The target was a type II toxin-antitoxin system HicA family toxin from Spirochaetales.

Target sequence: MPSKLTKLIQKMQSQPNNISFDELCYVLEHIGCVKHATGGSHFVFKIPNASLMLSVPKHKPVKATYIRQAFKIFSLEEKLDEED

Starting binder sequence: VSEYVRDFIRSLYIFKYYPEEDISKNSGYSSKEEAEMYELALENLNILEEDVMEKVSDEEKRIVRENADFVKDYFRRKIRELAQ

All structures and binding effects were predicted by computation, not measured.

The Y18A, N44Y variant was predicted to engage the target far less strongly than the starting binder did. It could not be placed reliably. Binder Y18 had rested on target K46, while binder N44 had hydrogen-bonded to target Q69 and the S55 backbone, a polar fit that a bulky tyrosine may have spoiled.

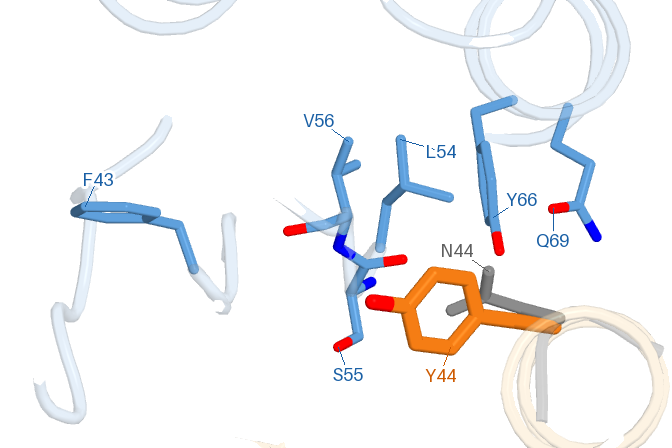
N44Y overlaid on the earlier pose near target L54, S55 and Q69, with the old side chain gray, the new one orange and target residues blue. The close-ups each come from a single predicted structure, whose polar contacts are dashed; only those that persist from model to model count as bonds in the text.

With D7Y, D22L and D51E introduced, modelled binding became much weaker, and the pose was uncertain. Binder D7 had hydrogen-bonded to the target's T38–S41 loop, D22 had touched target N49, and D51 had bonded to target K63 and Y66. Changing either aspartate's shape could have broken those bonds.

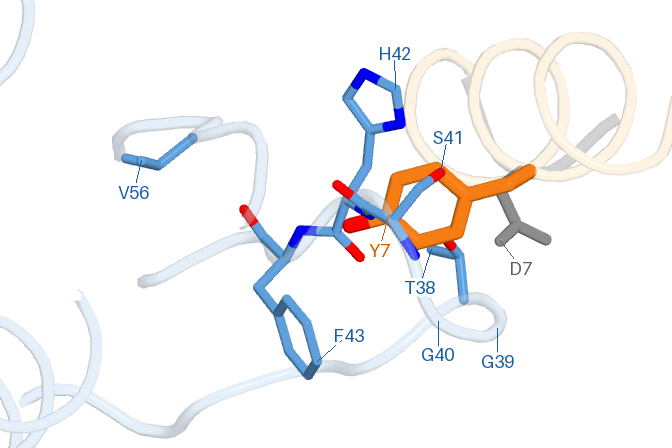
D7Y overlaid on the earlier pose beside target T38 to H42.

D7H, F15W and D51V left the predicted hold far looser, again without a dependable pose. They removed both hydrogen-bonding aspartates and enlarged binder F15, which had lain against target V44 and M53–S55. Their individual costs could not be separated.

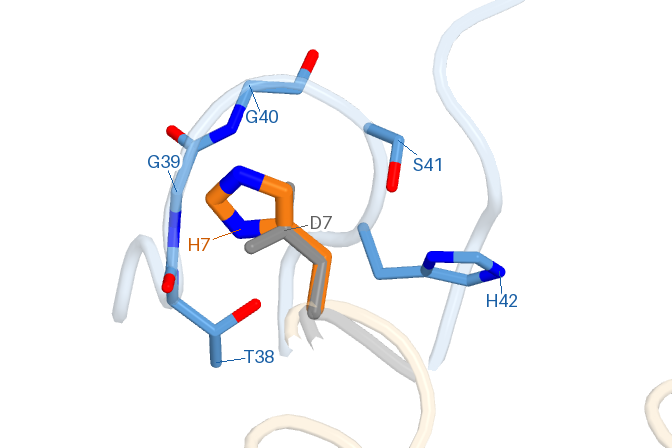
D7H overlaid on the earlier pose near target G39, G40 and S41.

Together, F8H, N44R and I47L were computed to be strongly unfavorable, and no clear binding mode emerged. Binder F8 had contacted target H42, and I47 had contacted target Y66 and Q69. A long arginine may not have reproduced the hydrogen bonds of the compact N44.

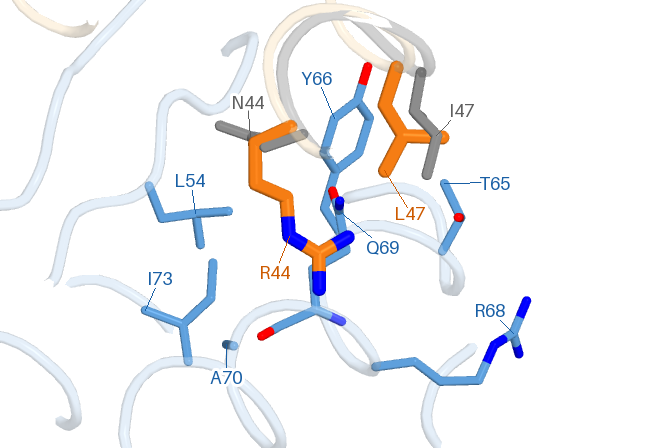
N44R and I47L overlaid on the earlier pose near target L54, Y66 and Q69.

The S11A, Y17G, L48S variant engaged the target much less strongly in the model, with no reliable placement. Binder S11 had only grazed the target, and Y17 had made no lasting contact. Serine probably could not replace L48 against target P57 and Y66, and glycine may have destabilized the first helix.

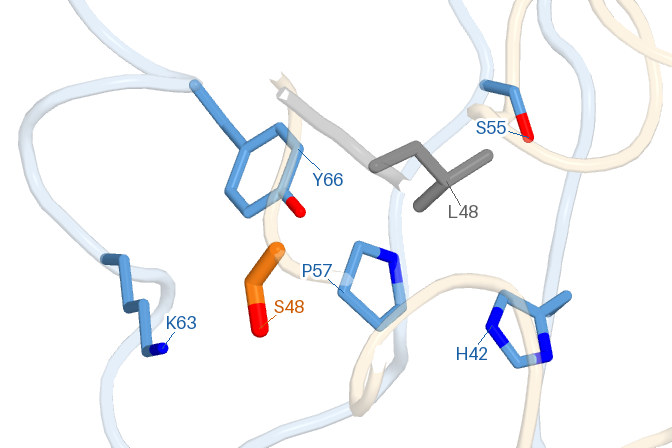
L48S overlaid on the earlier pose near target P57 and Y66.

Once F15L and D22N were introduced, predicted binding weakened and the pose was unresolved. The edits removed an aromatic ring from target V44 and M53–S55, and a negative charge beside target N49. Neither was isolated, and the starting binder remained the best design so far.

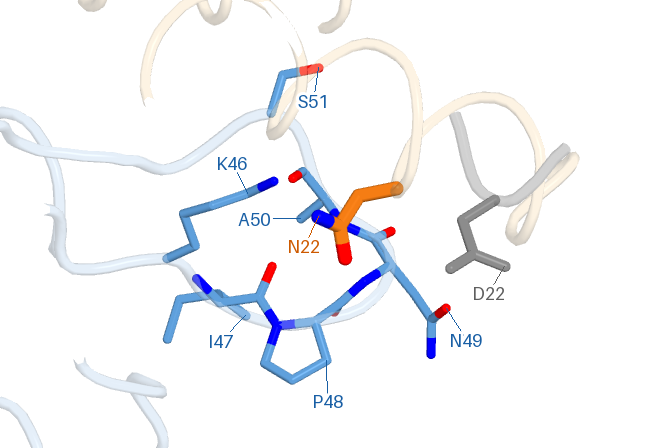
D22N overlaid on the earlier pose near target K46, N49 and S51.

Y18F and E33R left the modelled hold tighter, and both were carried forward. Binder Y18 had contacted only target K46, whereas F18 also reached target H36, V44 and M53, although binder I14 lost target H36. Dropping the hydroxyl plausibly suited this partly nonpolar patch. Position 33 made no stable contact, but an effect of its charge reversal could not be excluded.

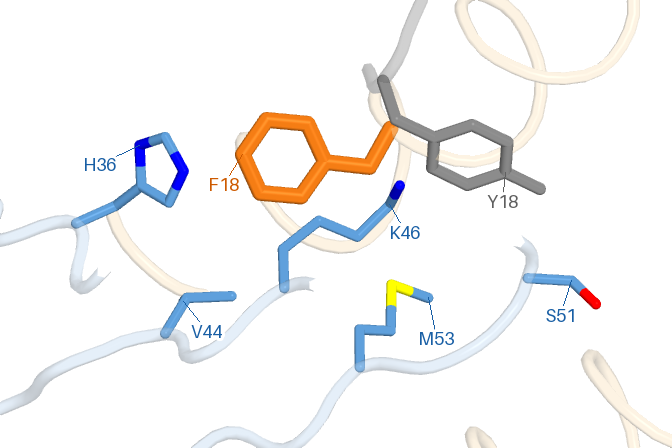
Y18F among target H36, V44, K46 and M53.

M37L and V52I had essentially no predicted effect and were not kept. Binder L37 touched target L52 as well as S51, where methionine had touched only S51. Binder position 52 lost its faint contact with target H42.

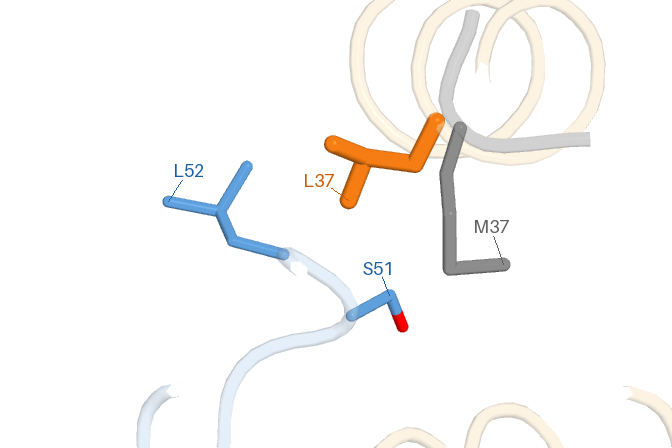
M37L beside target S51 and L52.

The I14L, M37L, V56A variant was predicted to engage the target more strongly than the best design so far, and replaced it. Binder L14 stayed on target V44, L37 again added target L52, and A56 lay off the interface. Binder Y4 gained a hydrogen bond to target H59. The L37 and Y4 gains had also appeared in the preceding neutral design, so they did not explain the improvement alone.

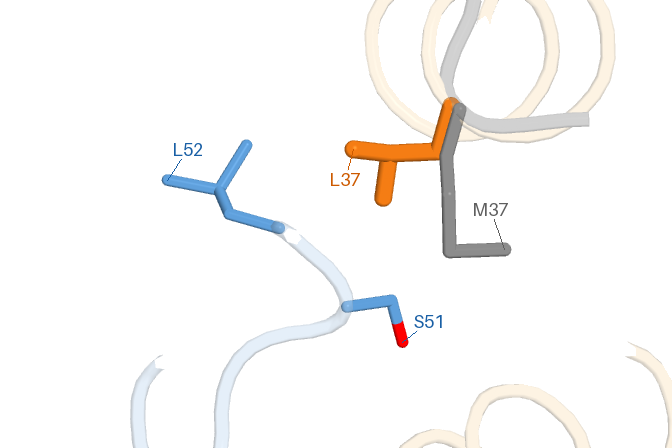
M37L next to target S51 and L52.

With P19L and Y29W introduced, computed binding became much tighter, and both edits were retained. Binder L19 kept the proline's contact with target M53 and added S51. Binder W29 lay against target A50, replacing the tyrosine's hydrogen bond to the target S51 backbone, while F18 gained a backbone hydrogen bond to that serine. Broader nonpolar coverage of this loop, or a more regular helix without proline, may have been responsible.

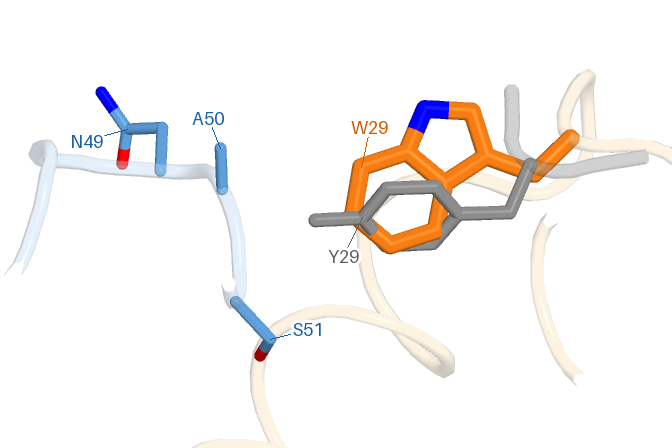
Y29W beside target N49, A50 and S51.

S11A and V52I left the predicted hold looser than that of the best design so far. Alanine removed the hydrogen bond that binder S11 now made to target S55, and I52 stayed clear of the target. Binder E3 and Y4 lost target G40 and P57, respectively, suggesting a shift at the start of the first helix.

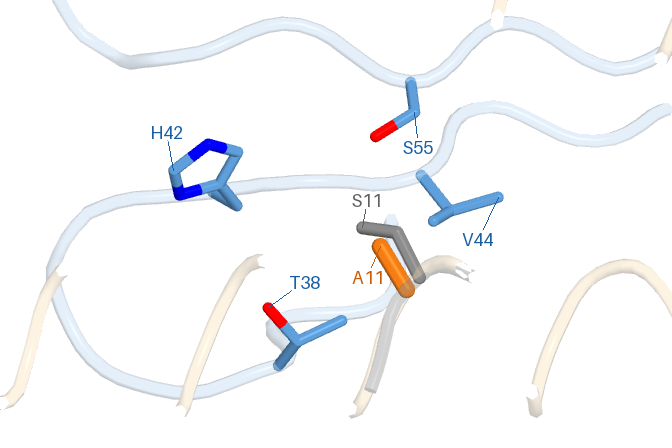
S11A near target T38, V44 and S55.

L45T and V52I were unfavorable in the model. Neither binder position contacted the target consistently, yet E3 and Y4 lost the same contacts again. Added β-branched side chains may have disturbed the binder's own helical packing.

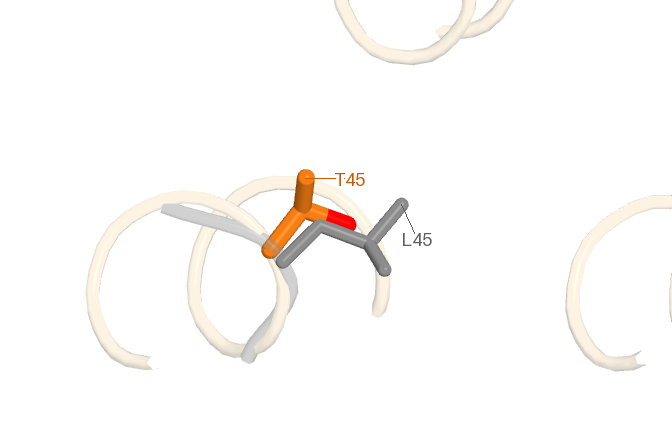
L45T, with no target residue close enough to be drawn.

The S11A, F15A variant was predicted to engage the target about as strongly as the best design so far, and was not adopted. The S11 hydrogen bond disappeared and A15 kept only target M53, but binder F18 regained target V44 and N44 settled against target S55. Neither original side chain appeared essential here, perhaps because neighbors compensated.

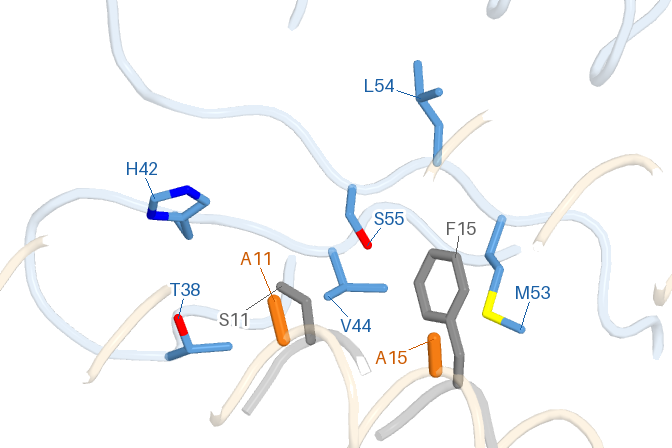
F15A and S11A near target V44, M53 and S55.

After F15M and F18W, modelled binding was neither tighter nor weaker, and the edits were dropped. Binder M15 retained only target M53, while W18 kept the phenylalanine's contacts and added target V44. The larger ring may have offset the loss at position 15.

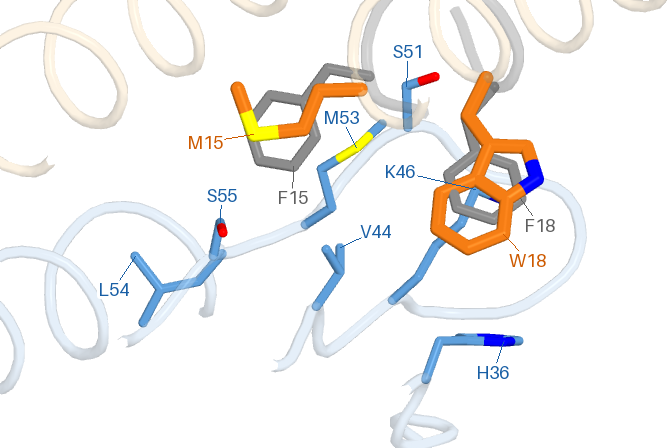
F18W and F15M near target H36, V44, K46 and M53.

L37R and L48F left the computed hold far looser. Binder R37 kept target S51 and L52 and bonded to the A50 backbone, but brought a charge beside a nonpolar residue. Binder F48 lost target P57 and Y66 and touched H42 instead, suggesting that the ring did not fit the leucine's site.

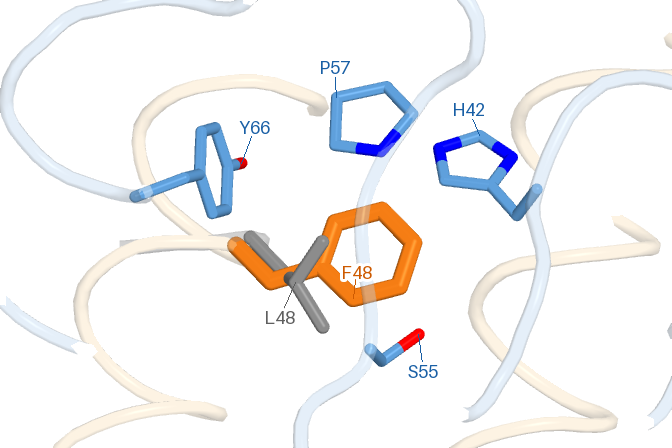
L48F near target H42, S55, P57 and Y66.

F8N, D22E and R33Y were predicted to be unfavorable, despite new hydrogen bonds from binder N8 to target H42 and from Y33 to the target A50 backbone. Binder D22 had by now formed a salt bridge with target K46 and hydrogen bonds with S51. E22 kept the bridge but lost target N49, A50 and the bond to the serine side chain, so it may have been too long.

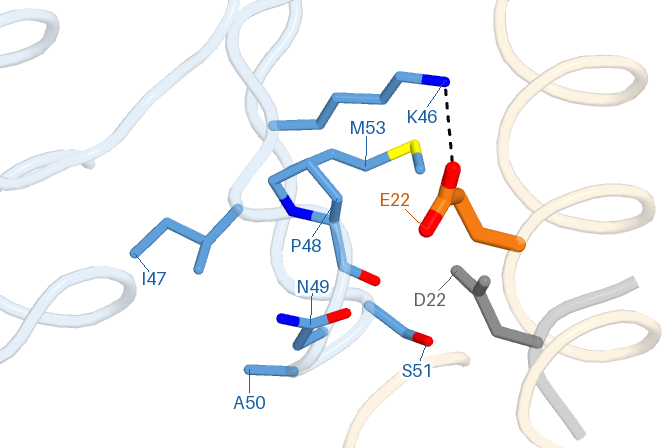
D22E near target K46, N49, A50 and S51.

The L37A, E43D variant engaged the target less strongly in the model than the best design so far. Binder D43 preserved the salt bridge to target K72, but A37 lost target L52 and only brushed S51. Binder F18, L19 and D22 also lost contacts with that serine, suggesting that leucine had helped seat the loop.

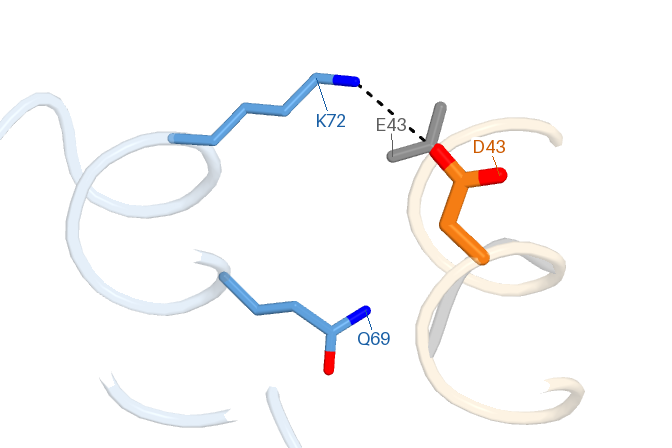
E43D beside target Q69 and K72.

The best design overall was the one completed by P19L and Y29W, which also carried I14L, Y18F, E33R, M37L and V56A. It had a confidently modelled interface and was predicted to bind far more strongly than the starting binder.

Final binder sequence: VSEYVRDFIRSLYLFKYFLEEDISKNSGWSSKREAELYELALENLNILEEDVMEKASDEEKRIVRENADFVKDYFRRKIRELAQ

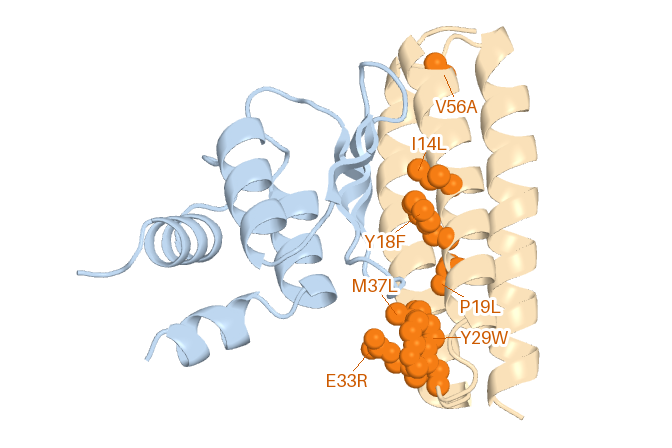
The final complex, with the target pale blue, the binder pale orange and side chains that differ from the start as orange spheres.

The predictions favored nonpolar coverage of the target's strands and A50–L52 loop: an aromatic ring at binder position 18 against target H36, K46 and M53, leucines at 14, 19 and 37, and tryptophan at 29. On the other side, leucine at binder position 48 suited target P57 and Y66. Binder positions 11 and 15 tolerated smaller side chains.

The favored polar contacts joined binder D7 to the target T38–S41 loop, D22 to target K46 and S51, N44 to target S55 and Q69, E43 to target K72, and D51 to target K63 and Y66. Designs that replaced D7, D22, N44, L48 or D51 all had weaker predicted binding, as did those with alanine at 18 or with alanine or arginine at 37. Because edits always came in groups, these were changes to avoid rather than individually proven causes.